The binder examined here, a 122-residue nanobody, covers a largely helical surface of a DUF6922 domain-containing protein from a Saprospiraceae bacterium. Two helical stretches expose aromatic and aliphatic side chains there, and a short loop interrupts the first. All structures and binding outcomes below are computed, and none is measured.

Target sequence: MEKKSPPQLSRVLFWDTDYDSIDWDGKARYVIERVVTRGNWSDWIITREYYGLDRIRAEMLQSRDLDKKTLNFLSKLFNIPQEQFRCYTYIQLNPGHWVY

Starting nanobody: QVQLVESGGGSVQPGGSLRLSCVVSGYTSSIDFMGWFRQVPGKGLEWVSGINVKSGTTYYADSVKGRFTISQDNAKNTVYLQMNSLKPEDTAMYYCAAQPSGGGGPFSNLYWGKGTQVTVSS

Modelled complex:
Amino acid sequence: MEKKSPPQLSRVLFWDTDYDSIDWDGKARYVIERVVTRGNWSDWIITREYYGLDRIRAEMLQSRDLDKKTLNFLSKLFNIPQEQFRCYTYIQLNPGHWVY
Amino acid sequence: QVQLVESGGGSVQPGGSLRLSCVVSGYTSSIDFMGWFRQVPGKGLEWVSGINVKSGTTYYADSVKGRFTISQDNAKNTVYLQMNSLKPEDTAMYYCAAQPSGGGGPFSNLYWGKGTQVTVSS
């Protein structure tokens, strides 16, 4: 049975919402994006345990909100060419977007 | 400025043990987490284990839980990975990594060692 307890992530990552009201399953992509771009290793480990690597891979492939360094690492982590990530195309078309 | 140097790799038979060490030098006051990743050529990078160096809390991937133990010796600025009951699928290059305080994400600001090879074969 899957755990129902909310993940205990750094609350500062979710400064723009009510942490205790987050829909962890319905907003998974949003949560994972915040963790991989702004969190620490504890946040990553908790997120990995909560969602599993298969879910994280699926959500990150569809994300448009990854910076260049995060994209590069996830490509190596999952052994998936950068070109298969949706955000790869988005970064190429929007060079003024903050990527560093 | 931060340098990570791994040691302790080698070749062992299945069921054997190795202890990896990672010595940290340079600017160490800004590191929150240390740990180990591993990689088989042509495969993705796999997170193995980590430790919050300030609290001592330890973390393990399911694939190594119960067989590997991460620890630290603060007096020596060293993190260890005790690997017991080694299996052929544990064969990989093992990298020590460190996350500094206040980075832009868990992967953007990691310090990495050069790696140490672990080979488990019959």
């Amino acid at each position: 049975m899957e755990k129902k307890s909310p993940p205990q992530l750094s609350r500062v990552l979710f400064w723009d919402t009510d942490y205790d009201s987050i829909d962890w399953d319905g907003k998974a992509r949003y949560v994972i994006e915040r963790v991989v771009t702004r969190g620490n290793w504890s946040d990553w480990i908790i997120t990995r345990e909560y969602y599993g690597l298969d879910r994280i891979r699926a959500e990150m492939l569809q994300s448009r909100d990854l910076d260049k360094k995060t994209l590069n690492f996830l490509s190596k982590l999952f052994n998936i060419p950068q070109e298969q990530f949706r955000c790869y195309t988005y970064i190429q078309l929007n060079p003024g977007h903050w990527v560093y | 400025q931060v340098q990570l140097v791994e040691s302790g790799g080698g070749s062992v038979q299945p069921g054997g043990s190795l202890r990896l060490s990672c010595v940290v030098s340079g600017y160490t006051s800004s590191i929150d987490f240390m740990g180990w990743f591993r990689q088989v050529p042509g495969k993705g990078l796999e997170w193995v284990s980590g430790i919050n160096v300030k609290s001592g809390t330890t973390y393990y991937a399911d694939s190594v839980k119960g067989r590997f133990t991460i620890s630290q010796d603060n007096a020596k600025n060293t993190v260890y990975l005790q690997m017991n009951s080694l299996k052929p699928e544990d064969t990989a290059m093992y990298y020590c990594a460190a996350q500094p305080s206040g980075g832009g994400g868990p992967f953007s600001n990691l310090y990495w060692g050069k790696g140490t090879q672990v080979t488990v074969s019959s």

Numbering runs sequentially along each chain and follows no antibody scheme. Initially, the nanobody's CDR3 loop lies across target Trp41, Trp44 and Phe73, while CDR1 meets target Asn40 to Ser42 and CDR2 reaches target Ile45. The framework adds packing and backbone hydrogen bonds. Each mutant is compared with the template, the best design up to that point.

## Mutant 1: G105S and F107M

With G105S and F107M in CDR3, predicted binding comes out weaker than for the template. Binder Gly105 forms a backbone hydrogen bond with target Thr37, and binder Phe107 rests against target Trp44 and Phe73. The mutant cannot be placed reliably, so its contacts are unknown. Either reduced backbone freedom or the missing ring could be responsible.

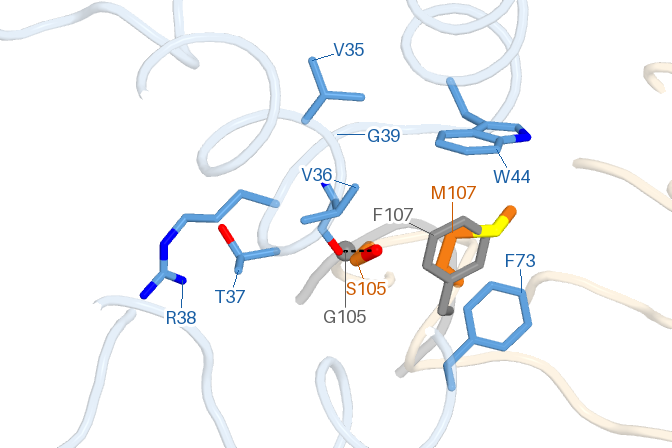
F107M and G105S near target Thr37, Trp44 and Phe73, with old side chains gray, new ones orange and target residues blue. Here and below, any dashes link polar atoms that lie close in one sampled model; a bond that most other predictions lack is treated as absent in the text.

## Mutant 2: F33Y and F107Y

Carrying F33Y in CDR1 and F107Y in CDR3, the nanobody is predicted to bind more weakly than the template. Binder Phe33 lies against target Asn40, Trp41 and Ser42. Both changes add a hydroxyl, which may be costly in the nonpolar surroundings of binder position 107, but no dependable complex emerges to test this.

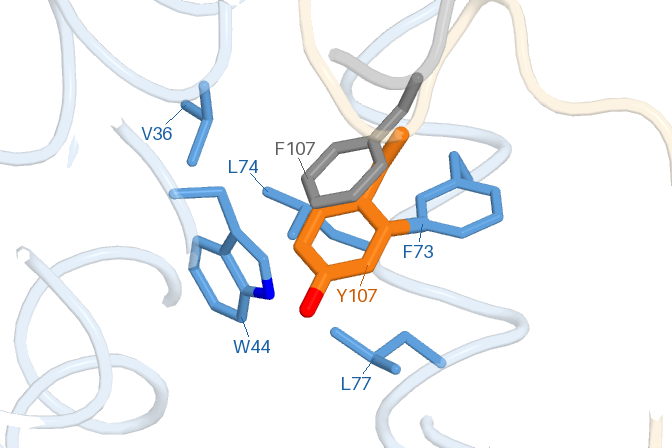
F107Y beside target Val36, Trp44 and Phe73.

## Mutant 3: M34V and S108E

Modelled binding deteriorates after M34V in CDR1 and S108E in CDR3. Binder Met34 only grazes target Trp41, as binder Ser108 does target Asp67, Lys69 and Thr70. A glutamate would face both charges there, but these faint contacts do not explain why the binding geometry becomes uncertain.

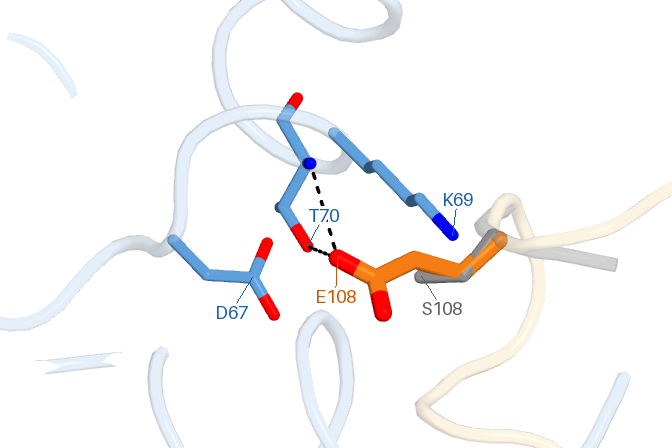
S108E near target Asp67, Lys69 and Thr70.

## Mutant 4: G104Y and F107V

Taken together, the CDR3 changes G104Y and F107V appear to disfavor predicted binding, and leave no credible arrangement of the partners. Binder Gly104 skims target Thr37 and Arg38. Tyrosine adds considerable bulk there, while valine at binder position 107 may be too short to span target Trp44 and Phe73.

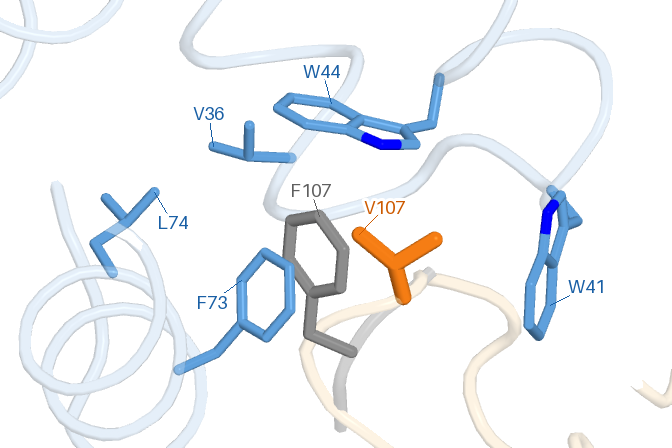
F107V among target Val36, Trp41, Trp44 and Phe73.

## Mutant 5: L110Y

With L110Y alone, computed binding is weaker than for the template. Binder Leu110, late in CDR3, sits against target Trp41, whereas the tyrosine mutant has no well-defined position on the target. A rigid, polar-tipped ring presumably fits this space less well than a compact aliphatic group.

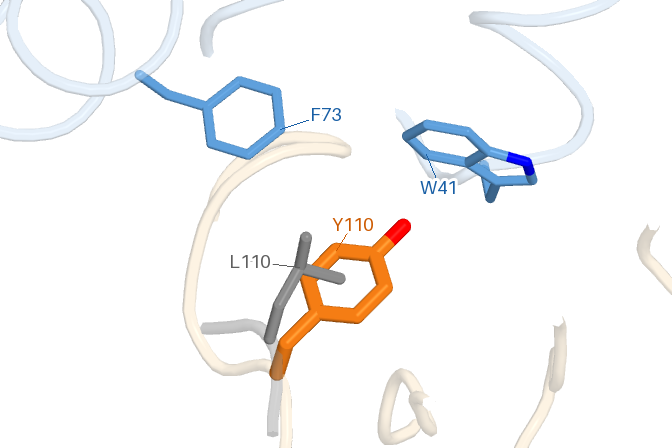
L110Y beside target Trp41 and Phe73.

## Mutant 6: Y59F and P106A

Carrying Y59F in CDR2 and P106A in CDR3, the nanobody is expected to be a weaker binder than the template. Binder Tyr59 contacts target Ile45. Binder Pro106 nestles among target Val36, Gly39, Trp41 and Trp44, its backbone hydrogen-bonded to Trp41. The mutant's placement is unresolved; alanine plausibly sacrifices packing and rigidity, though the lost hydroxyl may also matter.

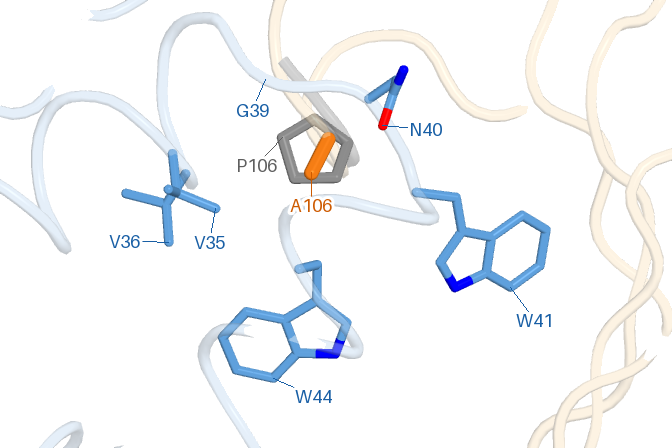
P106A among target Val36, Gly39, Trp41 and Trp44.

## Mutant 7: F33Y and N52I

Predicted binding improves after F33Y in CDR1 and N52I in CDR2, and this mutant becomes the template. Binder Tyr33 keeps only target Trp41 of its predecessor's three partners. Binder Ile52 brushes target Trp41 and Ser42, where asparagine had no consistent contact.

Binder Phe107 gains target Trp41 and Thr70, and Leu110 gains target Phe73, while binder Leu45 leaves target Phe73 and Gln99 leaves target Trp41. Closer CDR3 packing may underlie the gain, which cannot be assigned to either change alone.

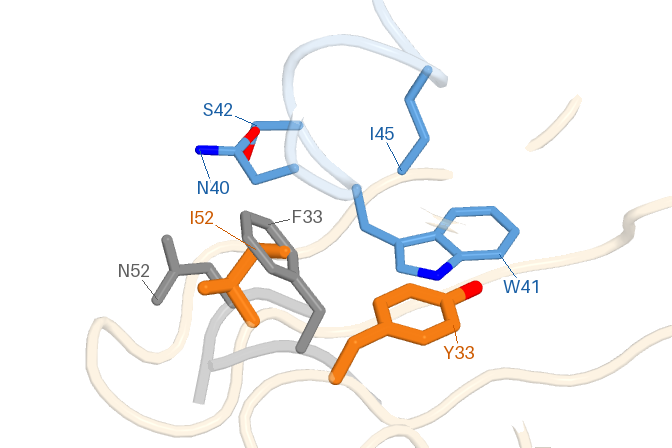
F33Y and N52I near target Asn40, Trp41, Ser42 and Ile45.

## Mutant 8: Y33F and G105F

As a pair, Y33F in CDR1 and G105F in CDR3 appear to weaken modelled binding. Binder Phe33 adds target Ile45 to its Trp41 contact, but binder Phe105 loses the backbone bond to target Thr37 and merely grazes Gly39. The nanobody shifts: binder Phe107 gains a backbone bond to target Gly39, while binder Pro106 loses target Val36 and Gly39. The loop may have no room for a ring at position 105.

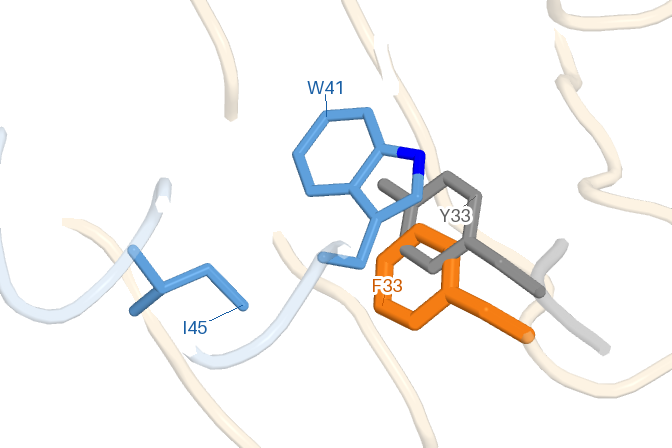
Y33F beside target Trp41 and Ile45.

## Mutant 9: Y59F and L110M

With Y59F in CDR2 and L110M in CDR3, predicted binding is far weaker than for the template, and no reliable complex results. Binder position 59, against target Ile45, loses its hydroxyl. The branched binder Leu110, which bridges target Trp41 and Phe73, gives way to a more flexible chain. Either could be the cause.

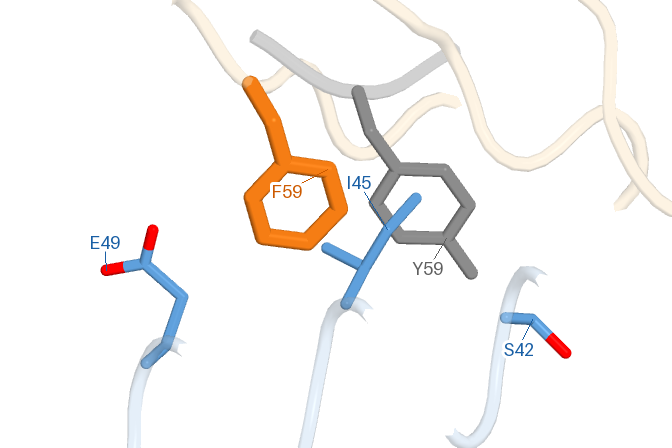
Y59F near target Ser42, Ile45 and Glu49.

## Mutant 10: P106V and L110Y

Carrying P106V and L110Y in CDR3, the nanobody is predicted to bind much more weakly than the template. Both original residues lie against target Trp41, and the mutant's orientation is undetermined. L110Y is already unfavorable alone in the starting design, so valine's share is unclear, although it lacks proline's backbone constraint.

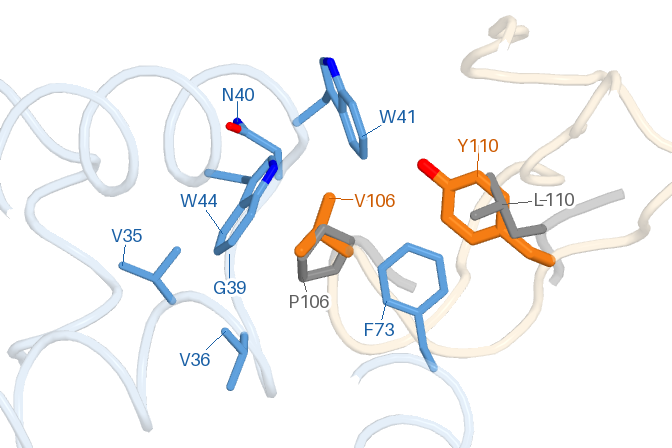
P106V and L110Y near target Val36, Trp41, Trp44 and Phe73.

## Mutant 11: Y33I and Y59N

Computed binding deteriorates sharply after Y33I in CDR1 and Y59N in CDR2. The two binder tyrosines cover target Trp41 and Ile45, respectively. Smaller side chains probably leave these nonpolar groups less well covered, but the mutant's complex is too uncertain to show it.

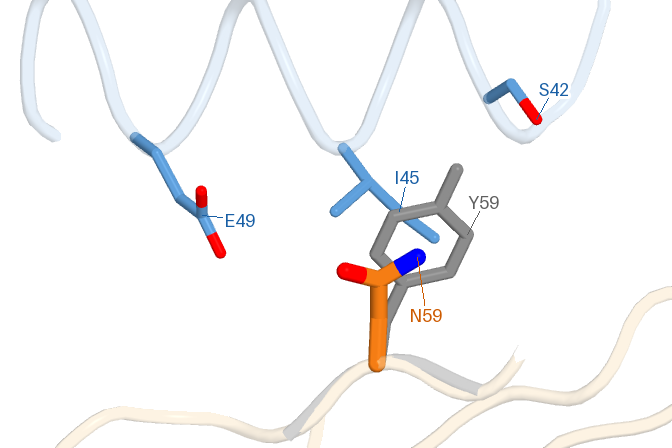
Y59N, with the mutant laid onto the template's pose, near target Ser42, Ile45 and Glu49.

## Mutant 12: T58I and G103S

Together, T58I in CDR2 and G103S in CDR3 appear to favor predicted binding, and both enter the template. Neither position makes lasting contact with the target, before or after, but binder Ile52 now settles against target Trp41. An indirect effect on loop shape is possible, though the contacts reveal no mechanism.

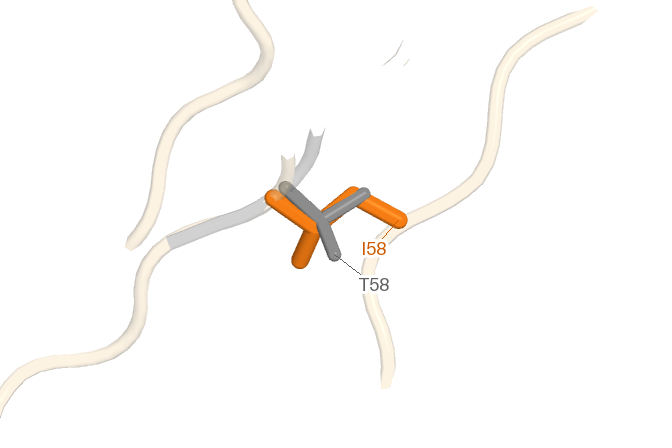
T58I, with no target residue close enough to be drawn.

## Mutant 13: G105S and P106D

With G105S and P106D in CDR3, binding is expected to be far weaker than for the template. These neighbors supply backbone bonds to target Thr37 and Trp41, and the mutant finds no convincing placement. Aspartate would bring a charge into proline's largely nonpolar niche, while serine may restrict the turn.

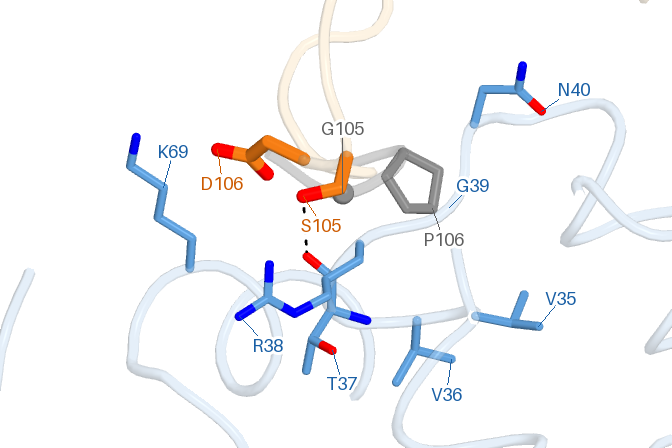
P106D and G105S near target Val36, Thr37, Gly39 and Lys69.

## Mutant 14: Y33S and G104S

Carrying Y33S in CDR1 and G104S in CDR3, the nanobody is modelled as a much weaker binder than the template. Binder Ser104 hydrogen-bonds to the backbone of target Thr37, which glycine only skimmed. However, binder positions 33, 52 and 107 all lose their packing on target Trp41, and Phe107 also loses target Thr70. One new polar bond seems poor compensation for uncovering the tryptophan.

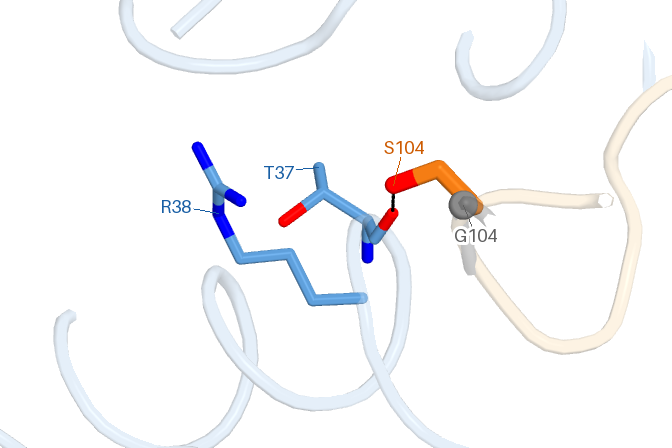
G104S beside target Thr37 and Arg38.

## Mutant 15: P106L and F107L

Predicted binding deteriorates greatly after P106L and F107L in CDR3, leaving no trustworthy complex. In the template, binder Phe107 reaches target Val36, Trp41, Trp44, Thr70 and Phe73, with Pro106 sharing the first three. Leucine keeps both positions nonpolar, so hydrophobicity without the right shape seems insufficient.

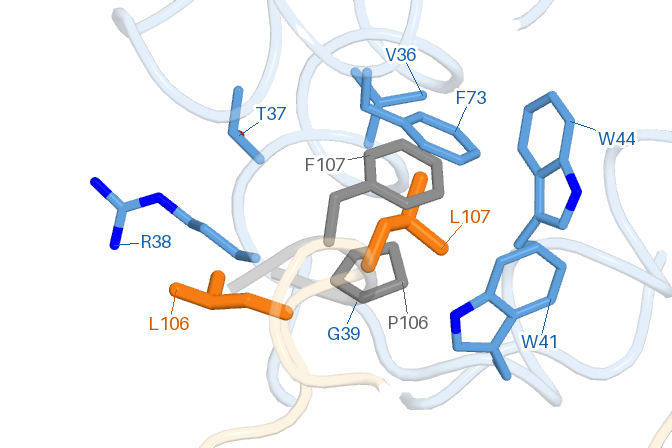
F107L and P106L among target Val36, Trp41, Trp44 and Phe73.

## Mutant 16: I52V

Taken on its own, I52V in CDR2 appears to disfavor computed binding strongly. Binder Ile52 lies against target Trp41, whereas valine makes only a glancing contact with target Ser42. The two differ by one carbon, which suggests that this position needs enough nonpolar reach to meet the indole ring.

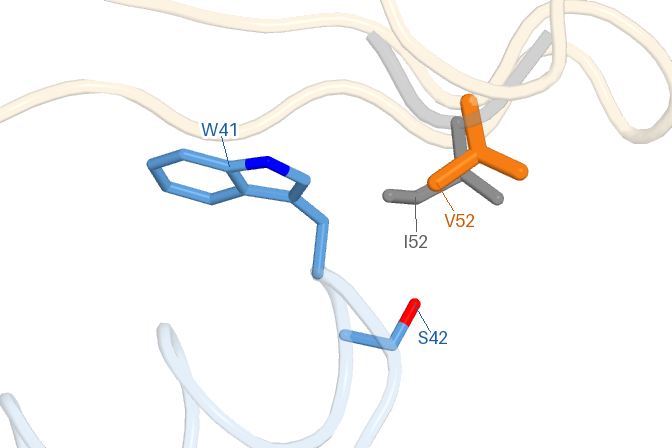
I52V beside target Trp41 and Ser42.

## Mutant 17: Y33F and S108P

With Y33F in CDR1 and S108P in CDR3, predicted binding falls far below the template's. Binder Tyr33 contacts target Trp41, and binder Ser108 lightly touches target Lys69. The mutant cannot be positioned with confidence. Proline may distort the backbone beside binder Phe107, but the hydroxyl's removal cannot be excluded as a cause.

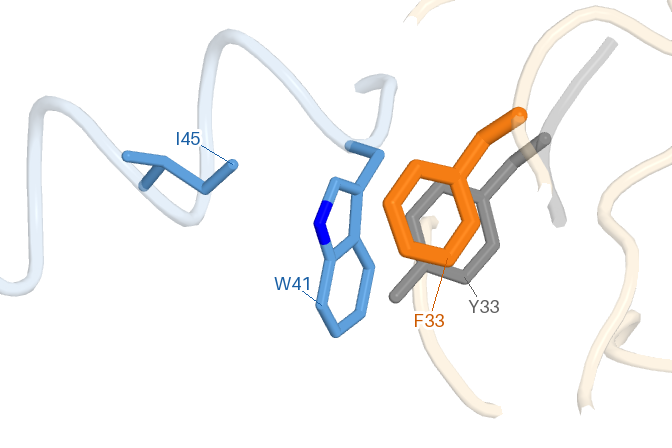
Y33F near target Trp41 and Ile45.

## Mutant 18: I52Q and N109W

Carrying I52Q in CDR2 and N109W in CDR3, the nanobody is expected to bind far more weakly than the template. Binder Gln52 loses target Trp41 and only brushes Ser42. Binder Trp109 lies against target Trp41 and Phe73, where asparagine just grazed Lys69.

New hydrogen bonds form to target Ser42 and Lys69, but binder Pro106 loses its bond to target Trp41, and binder Leu110 and Trp112 leave target Phe73. The added ring seems to displace established contacts, although the loss of isoleucine might suffice.

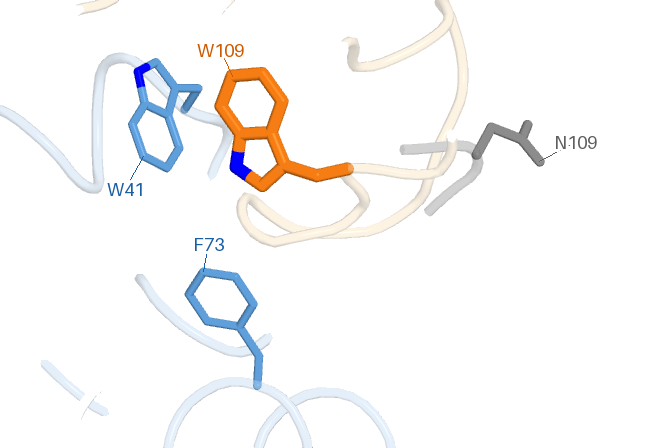
N109W beside target Trp41 and Phe73, with the old binder laid onto the new pose.

## Mutant 19: Q99K

Predicted binding improves after Q99K, at the start of CDR3, and the change is retained. Binder Gln99 is again in contact with target Trp41 in this template, and lysine keeps that contact. Its long aliphatic chain and positive charge could both suit an indole ring, but the contacts alone do not explain the gain.

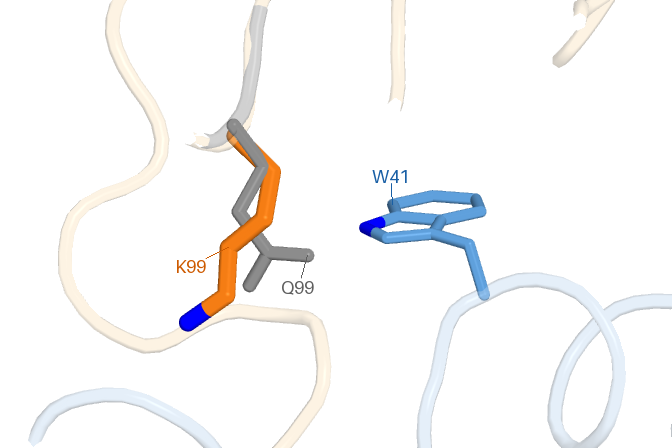
Q99K beside target Trp41.

## What the target favors

Mutant 19 is the best design overall, combining F33Y, N52I, T58I, Q99K and G103S. Its interface is modelled with confidence, and its predicted binding far exceeds that of the starting nanobody.

Final nanobody: QVQLVESGGGSVQPGGSLRLSCVVSGYTSSIDYMGWFRQVPGKGLEWVSGIIVKSGTIYYADSVKGRFTISQDNAKNTVYLQMNSLKPEDTAMYYCAAKPSGSGGPFSNLYWGKGTQVTVSS

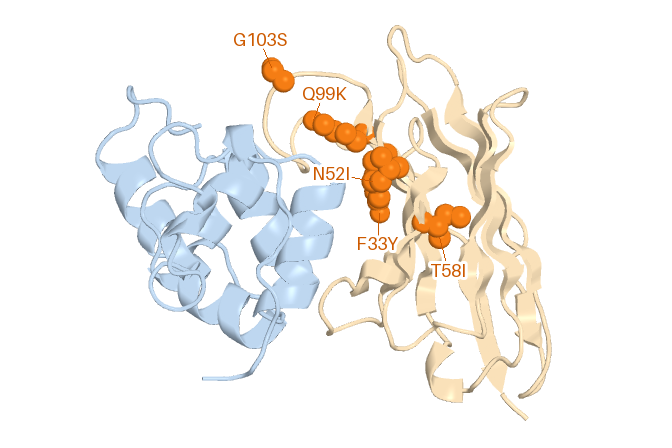
The whole final complex, with the target pale blue, the binder pale orange and side chains that differ from the start shown as orange spheres.

The predictions favor enclosing target Trp41 with binder Tyr33, Phe37, Ile52, Lys99, Pro106, Phe107 and Leu110. Single changes give the clearest preferences: isoleucine over valine at binder position 52, lysine over glutamine at 99 and leucine over tyrosine at 110.

Paired changes suggest, less directly, keeping an aromatic ring at binder position 33, tyrosine at 59 and the Gly105-Pro106-Phe107 segment. That segment supplies a backbone bond to target Thr37 and close packing on target Val36, Trp44 and Phe73. Binder Tyr59 covers target Ile45 and, in the final model, hydrogen-bonds to target Ser42.

In the framework, binder Phe37 and Trp112 cover target Phe73, binder Trp47 meets target Ile45 and Arg48, and the backbones of binder Gly42 and Leu45 bond to target Asn79 and Lys76. These positions are untested, as is binder Asp62, which lies near the like-charged target Glu49.

The predictions argue against shortening the nonpolar side chains around target Trp41, placing charge at binder position 106, or adding bulky rings to CDR3 at the expense of existing packing and backbone hydrogen bonds.